The starting design was a 121-residue nanobody set against a mostly helical patch of a bacterial VapC family toxin from a type II toxin-antitoxin system.

Target sequence: MLALVDSGAQVGISAVAWYEFSRGPRTPQQLAVARSFFGPEGVASFSEAVAADAAEVFRSLGCPRTRGNDIAIGVTAVHHGALLLTRNMRDFAGIPDLQLLQA

Starting design: EVQLVESGGGLVQPGGSLRLSCAASGRTSDTFIMGWFRQAPGKGRELVASIRLLLGSTYYPDSVEGRFTISRDNAKRMVYLQMNSLRAEDTAVYYCAAGEGPYLDDNVDYWGQGTQVTVSS

Co-folded model of the target and the binder:
């Protein structure tokens, strides 16, 4: 699960990453438990500002069709000044100013 | 909560150059686009350059394309406007602007005080 850690040690998740997690085989109880790891503002929206920057990053990387969600997740992290925890650091290669932490 | 302070305005002859600077301070973490507007006497405020801070992509209207160049230094929280080949019609108060949204055209969240640029013989 992809988590965002901001400078105040608050833990969150991008809305795109939450969607990817939630669309899997999860019960409502499993979703409630997972959601409880994040604070009240813990799901970061995919805003129009994030979308604009994510689209530019997508184009700058050569329009990598299989990386659209990862770019959206990464640019969300950049907009929040957050570390992105991931098991797959290669998925986020080339996203400007993105700070990664191997999970 | 973001403060913008312009500098570099002044009097210059036609064909001359000026470089405007804008220093951003305060809670700049939510500003993703910056730019410059100008307002000539008796006219509305018009966008003359913008830059997205993440990748540095720029926009210019036709009236200044090729003559004005916007740039940024994210480490210093600075945005610059290099104005070359200045003309009398460039005379205006120039305002630094910043936005939390995707564009500046109709969504400016923060304005500077303005700096006067006068192009005169």
């Amino acid at each position: 699960m992809l988590a965002l850690v901001d400078s105040g040690a608050q833990v969150g998740i991008s809305a795109v990453a939450w969607y990817e997690f939630s669309r899997g085989p999860r019960t409502p109880q499993q979703l409630a438990v997972a959601r409880s790891f994040f604070g009240p503002e813990g799901v970061a929206s995919f805003s129009e500002a994030v979308a604009a920057d994510a689209a530019e990053v997508f184009r700058s990387l050569g329009c990598p069709r299989t990386r659209g969600n990862d770019i959206a997740i990464g640019v969300t992290a950049v907009h929040h000044g957050a570390l992105l925890l991931t098991r797959n650091m290669r998925d986020f290669a080339g996203i400007p100013d993105l700070q990664l932490l191997q999970a | 909560e973001v403060q913008l302070v312009e500098s570099g305005g002044g009097l210059v002859q036609p064909g001359g150059s000026l470089r405007l600077s804008c220093a951003a301070s305060g809670r700049t973490s939510d500003t993703f686009i910056m730019g410059w507007f100008r307002q000539a006497p008796g006219k509305g405020r018009e966008l003359v350059a913008s830059i997205r801070l993440l990748l540095g992509s720029t926009y210019y209207p036709d009236s200044v394309e090729g003559r004005f160049t916007i740039s940024r230094d994210n480490a210093k929280r600075m945005v610059y406007l290099q104005m070359n080949s200045l003309r009398a019609e460039d005379t205006a108060v120039y305002y630094c602007a910043a936005g939390e949204g995707p564009y500046l055209d109709d969504n400016v969240d923060y304005w500077g005080q303005g700096t006067q640029v006068t192009v005169s013989s």

Every structure and every change in binding was computed, not measured. Numbering runs sequentially along each chain and follows no antibody scheme.

CDR2 made most of the contacts. Its Arg52 formed a salt bridge with target Asp53 and rested against Glu56, to which binder Ser57 was hydrogen-bonded. Binder Leu54 lay on target Asp53, Pro96 and Asp97, and Leu55 on target Glu56, Val57 and Pro96. Phe32 in CDR1 met target His79, and Pro102 in CDR3 met target Glu48.

The first design, P102G/Y103F, changed CDR3, where Pro102 leaned on target Glu48 and Tyr103 grazed it. With these mutations in place, the binder appeared to fall far short of the starting design in the prediction. No reliable pose emerged. Replacing rigid proline with glycine may have loosened the loop, though the lost tyrosine hydroxyl could also have mattered.

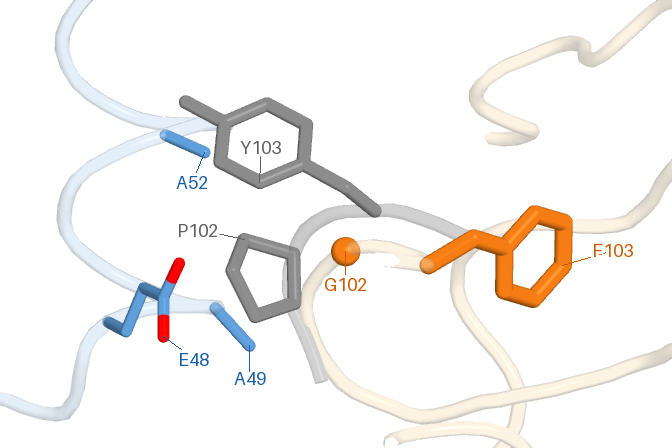
P102G/Y103F near target Glu48, Ala49 and Ala52, with old side chains in gray, new ones in orange and target residues in blue. The close-ups each come from a single predicted structure, whose polar contacts are dashed; the text counts only contacts that most of the models share.

L55Y/S57Y replaced the leucine lying on target Glu56, Val57 and Pro96 and the serine bonded to Glu56. The predicted interaction benefited, and this became the best design so far. In a shifted pose, Tyr55 lay against target Asp53, Val57 and Pro96 and hydrogen-bonded to the Pro96 backbone, while Tyr57 rested on Glu56. Binder Thr31 took over target His79 from Phe32, Arg52 settled against target Ala52 and Asp53, and Leu54 left Pro96 and Asp97. Broader rings and the backbone bond plausibly outweighed the lost serine bond.

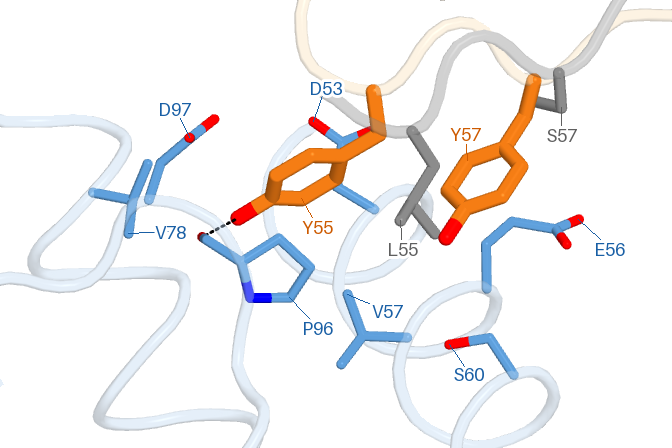
L55Y/S57Y with target Asp53, Glu56, Val57 and Pro96.

Y57S/E100R removed the ring on target Glu56 and reversed the charge of Glu100, which only brushed target Ala49. In the model, the pair seemed unfavorable to binding and was dropped. Ser57 regained its hydrogen bond, but Arg100 found no lasting partner. Binder Phe32 returned to target His79, and Arg52 lost its close fit against Ala52 and Asp53. Tyr57 may have supported that fit, although the charge reversal could share the blame.

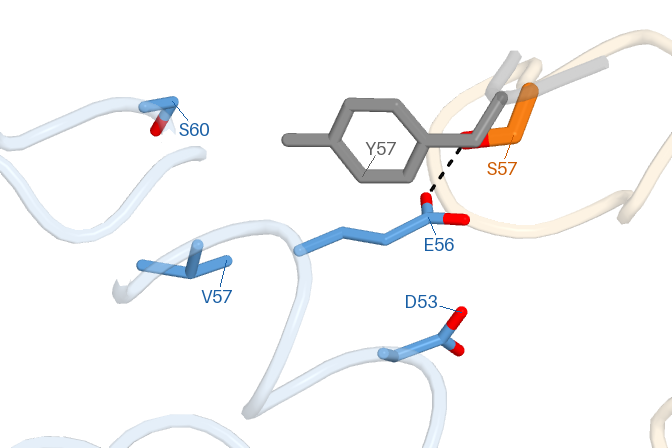
Y57S beside target Asp53, Glu56, Val57 and Ser60.

R52L/L54S altered the arginine that touched target Ala52 and paired with Asp53, along with the leucine on target Asp53 and Val78. The computed call was that binding went sharply down. The binder could not be placed with confidence. Leucine cannot form a salt bridge and serine offers little nonpolar surface, so either loss could have contributed.

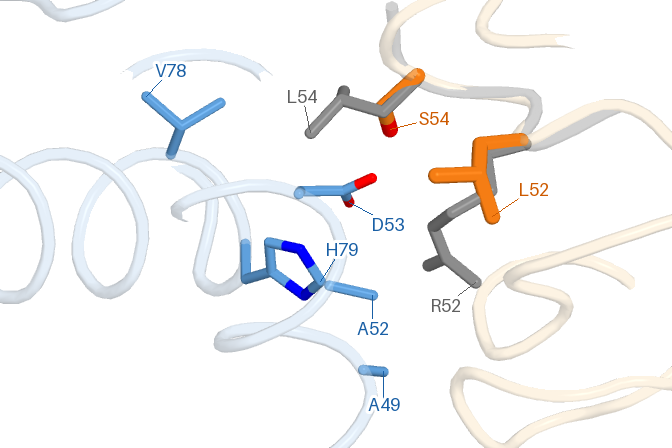
R52L/L54S laid onto the earlier design's pose, near target Ala52, Asp53 and Val78.

L54Y/Y57N enlarged the residue on target Asp53 and Val78 and shrank the one on Glu56. The variant was predicted to bind far less avidly than the best design so far. Its position on the target was unresolved. A ring may have been too bulky at binder position 54, or asparagine too small to stand in for Tyr57.

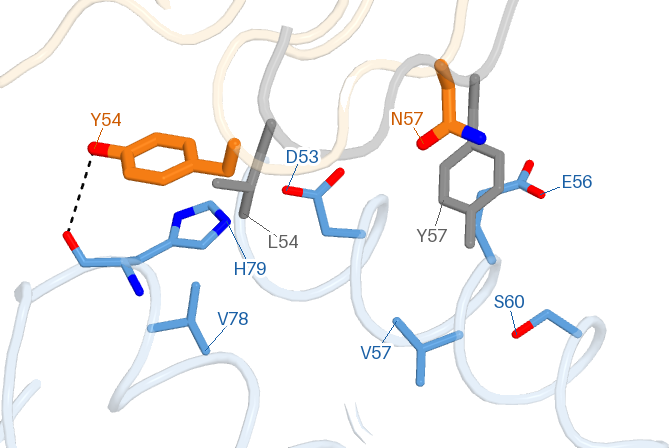
L54Y/Y57N with target Asp53, Glu56, Val78 and His79.

R52E/Y55F reversed the charge paired with target Asp53 and removed the hydroxyl from the tyrosine bonded to the Pro96 backbone. Per the model, this probably lowered affinity a great deal. No dependable pose remained. Glutamate would be expected to repel Asp53, and a phenylalanine side chain cannot donate that hydrogen bond.

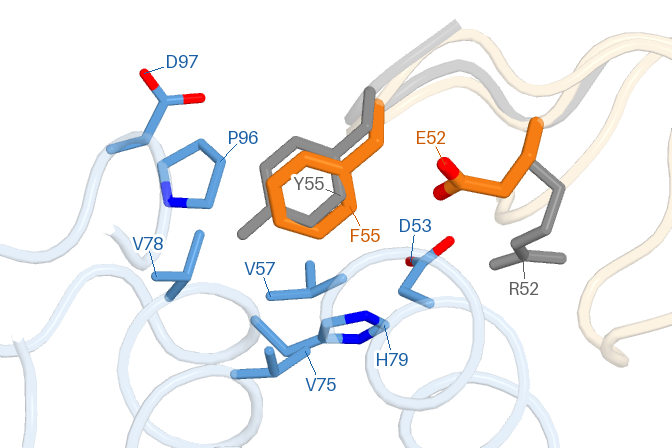
R52E/Y55F overlaid on the earlier design's pose, with target Asp53, Val57 and Pro96.

T31G/Y55L removed the side chain touching target His79 and swapped the tyrosine on target Asp53, Val57 and Pro96 back to leucine. With both in place, the modelled binder appeared to underperform the best design so far. Gly31 made no stable contact, though binder Leu54 now reached His79. Leu55 touched target Asp53 and Asp97 but lacked the backbone bond and the Val57 and Pro96 contacts, a likely part of the cost.

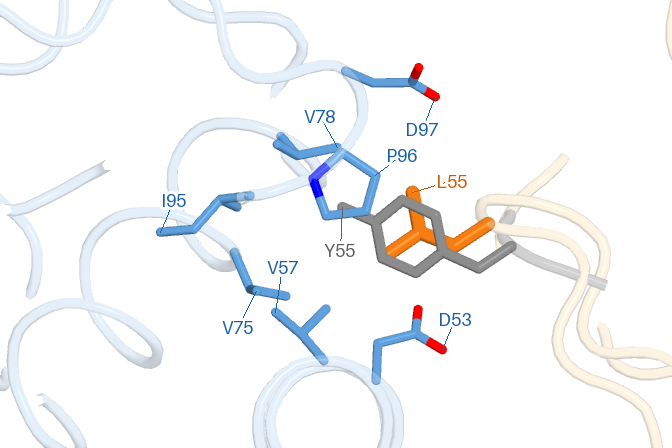
Y55L among target Asp53, Val57, Pro96 and Asp97.

R52D/Y55N put short polar residues in place of the arginine paired with target Asp53 and the ring over Val57 and Pro96. The computed interaction suffered badly, and no convincing complex formed. Aspartate presumably set one acid against another, while asparagine could cover little of the surface the ring had occupied.

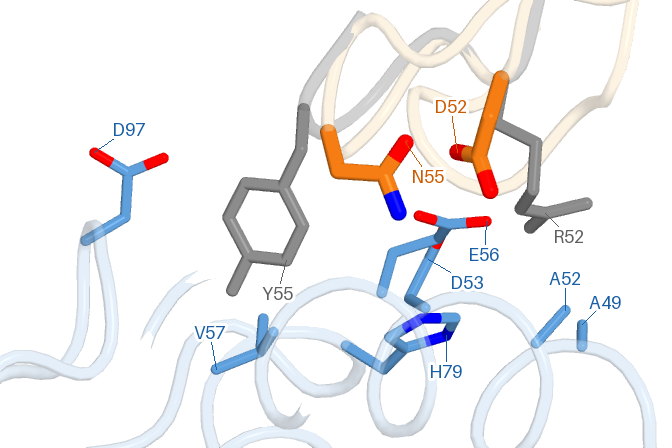
R52D/Y55N on the earlier design's pose, near target Asp53, Glu56 and Val57.

R52Q/L54Y neutralized the partner of target Asp53 and made an aromatic residue of the leucine beside target Val78. Placed in the best design so far, the pair seemed highly unfavorable to predicted binding. The pose was uncertain. Glutamine's hydrogen bonding may be a poor substitute for a charge, but Tyr54 had also featured in a large loss with Arg52 intact.

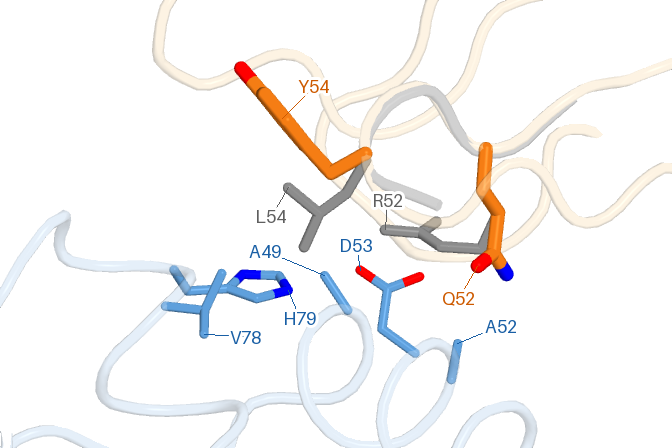
R52Q/L54Y superposed on the earlier design's pose, with target Asp53, Val78 and His79.

R52P/Y55L replaced the arginine on target Ala52 and Asp53 and the tyrosine bonded to Pro96. Here the prediction was that binding went down. The binder adopted a different pose, with Pro52 on target Phe37 and Leu55 on target Val5. Without those polar anchors, the loop may have preferred a greasier patch.

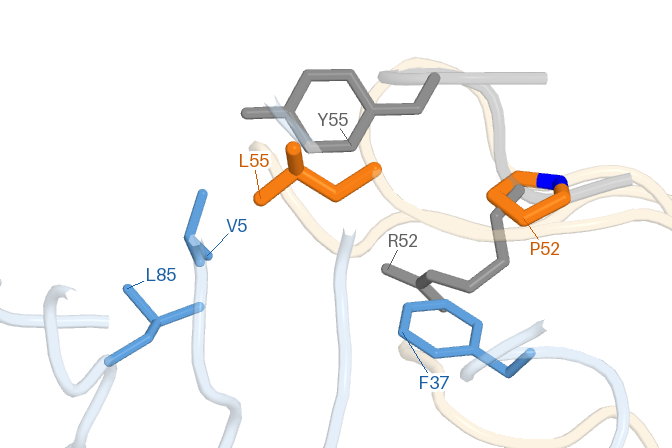
R52P/Y55L near target Val5, Phe37 and Leu85, with the old binder laid onto the new pose.

F32H/L54V changed a phenylalanine that by then had no consistent contact and shortened the leucine on target Asp53 and Val78. The variant was expected to bind more avidly than the best design so far, and it was carried forward. His32 met target Ala49 and Val54 met His79. Binder Arg52 added a salt bridge to target Glu56, and Tyr55 reached Val75 and Val78. In exchange, binder Thr31 left His79, Tyr103 eased off Ala52, and Arg52 fitted less closely against Asp53 while keeping that bridge. The smaller valine may have let its neighbors settle, though His32 could have contributed too.

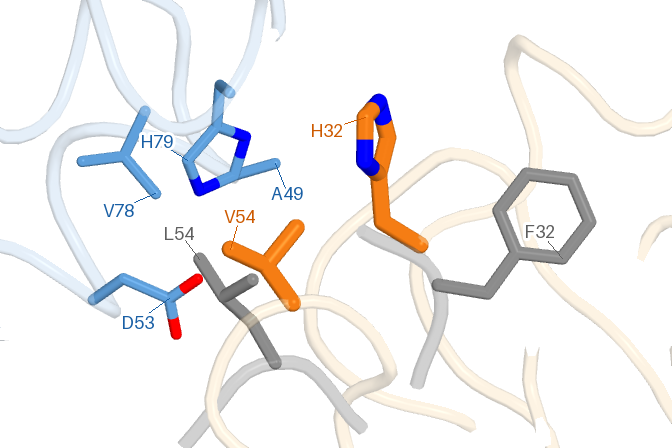
F32H/L54V with target Ala49, Asp53, Val78 and His79.

I33T/Y103K altered Ile33, which had no regular partner on the target, and Tyr103, which skimmed target Glu48 and Ala52. Per the model, the pair probably boosted affinity, and both mutations were kept. Neither new residue held a contact, and binder Asp106 came close to target Glu48, a like charge. The contacts did not explain the gain, though lysine may suit this acidic surface at longer range.

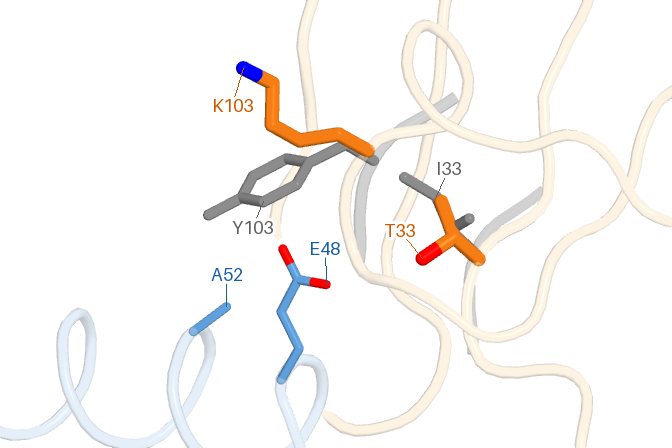
I33T/Y103K with target Glu48 and Ala52.

Y55K/P102N replaced the tyrosine now nestled among target Asp53, Val57, Val75, Val78, Pro96 and Asp97, and the proline on target Glu48 and Ala52. So modified, the binder appeared in the model to trail the best design so far by a wide margin. It had no trustworthy pose. Despite the nearby acids, lysine probably suited the valines poorly, and asparagine may have relaxed CDR3.

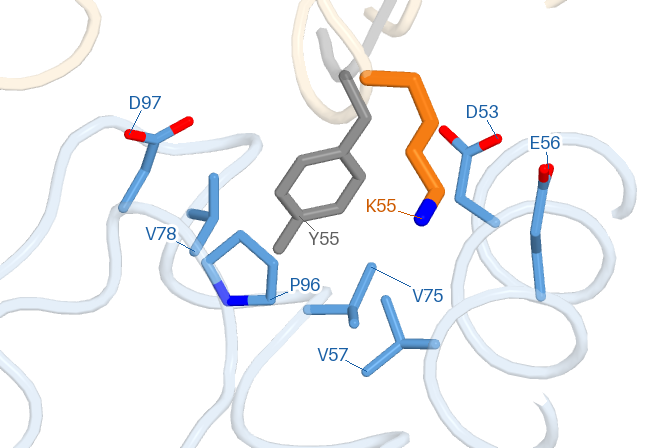
Y55K among target Asp53, Val57, Val75, Val78 and Pro96.

R52E/Y57L changed the arginine bridging target Asp53 and Glu56 and the tyrosine lying across the same acids. The modelled interaction suffered severely, with no clear docking position. As in the earlier Glu52 design, charge repulsion was a likely cause, here perhaps compounded by losing the ring.

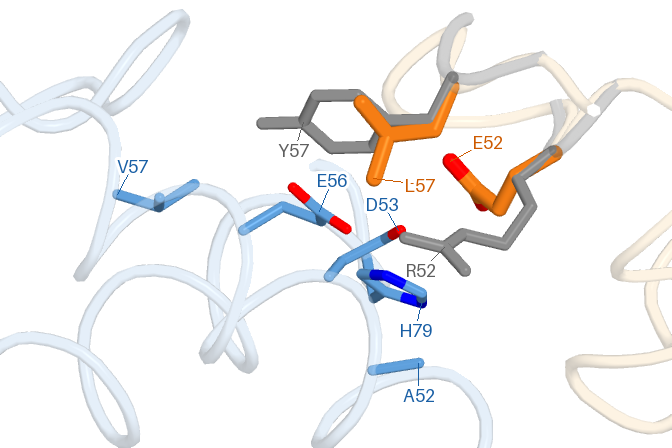
R52E/Y57L placed on the earlier design's pose, beside target Ala52, Asp53 and Glu56.

R52P/V54L removed the salt bridges to target Asp53 and Glu56 and lengthened the valine on His79. The combination seemed strongly unfavorable to computed binding. Unlike the earlier Pro52 design, it found no credible alternative pose. Proline carries no charge and may have distorted CDR2, while leucine had been tolerated at position 54 before.

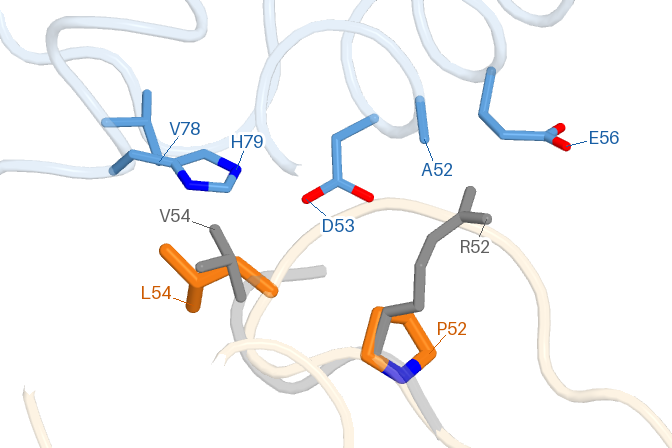
R52P/V54L mapped onto the earlier design's pose, with target Asp53, Glu56 and His79.

Y55T/Y57G took out the ring among the target's valines and Pro96 and the ring on its Asp53 and Glu56. The model called binding steeply down and gave no assured placement. Threonine and glycine were presumably too small to cover those surfaces or reach the Pro96 backbone.

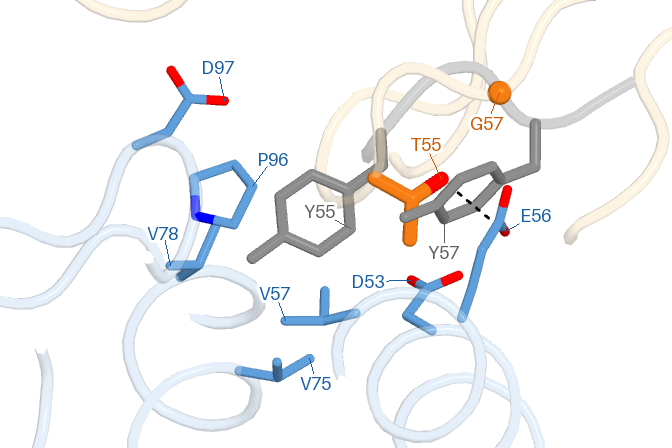
Y55T/Y57G with target Asp53, Glu56, Val57, Val78 and Pro96.

R52G/V54A pared back the arginine paired with target Asp53 and Glu56 and the valine against His79. The variant was predicted to bind far less avidly than the best design so far. No pose could be trusted, probably because the salt bridges were gone and alanine offered His79 less surface.

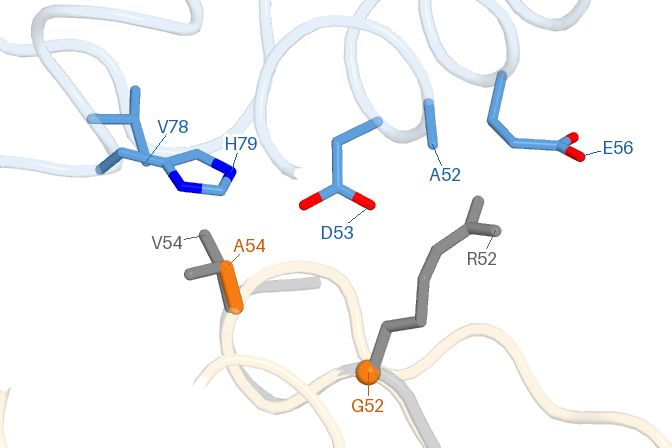
R52G/V54A laid onto the earlier design's pose, near target Asp53, Glu56 and His79.

The best design overall combined L55Y/S57Y, F32H/L54V and I33T/Y103K. It was predicted to bind far better than the starting design, with moderate confidence in the modelled interface.

Final design: EVQLVESGGGLVQPGGSLRLSCAASGRTSDTHTMGWFRQAPGKGRELVASIRLVYGYTYYPDSVEGRFTISRDNAKRMVYLQMNSLRAEDTAVYYCAAGEGPKLDDNVDYWGQGTQVTVSS

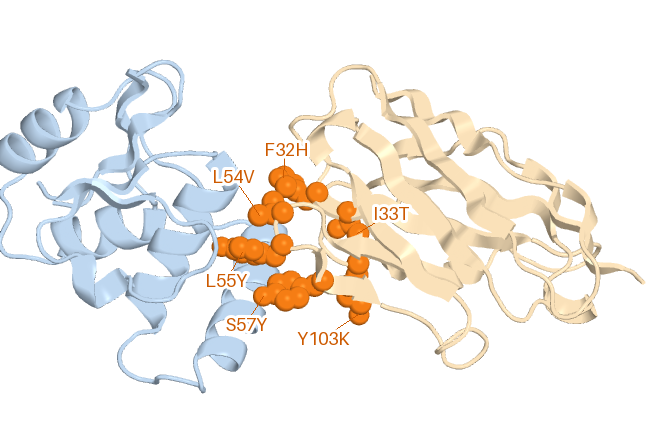
The final complex, with the target in pale blue, the binder in pale orange and side chains that differ from the start as orange spheres.

The predictions favored an interface carried by CDR2. Binder position 52 called for arginine, whose long, positive side chain paired with target Asp53 and Glu56. Position 55 called for tyrosine, lying against target Val57, Val75 and Val78 and bonding to the Pro96 backbone. Another tyrosine suited position 57, across the two acids, and a compact valine suited 54, against target His79. Around this core, the favored binder had His32 on target Ala49, Pro102 on target Glu48 and Ala52, and Thr33 and Lys103 with no clear contact role.

Because mutations came in pairs, these single-position preferences remain inferences. The predictions argued against replacing Arg52, whether with an acid or a neutral residue, and against giving up either interface tyrosine in CDR2, putting a bulky ring at 54, or exchanging Pro102 for a more flexible residue.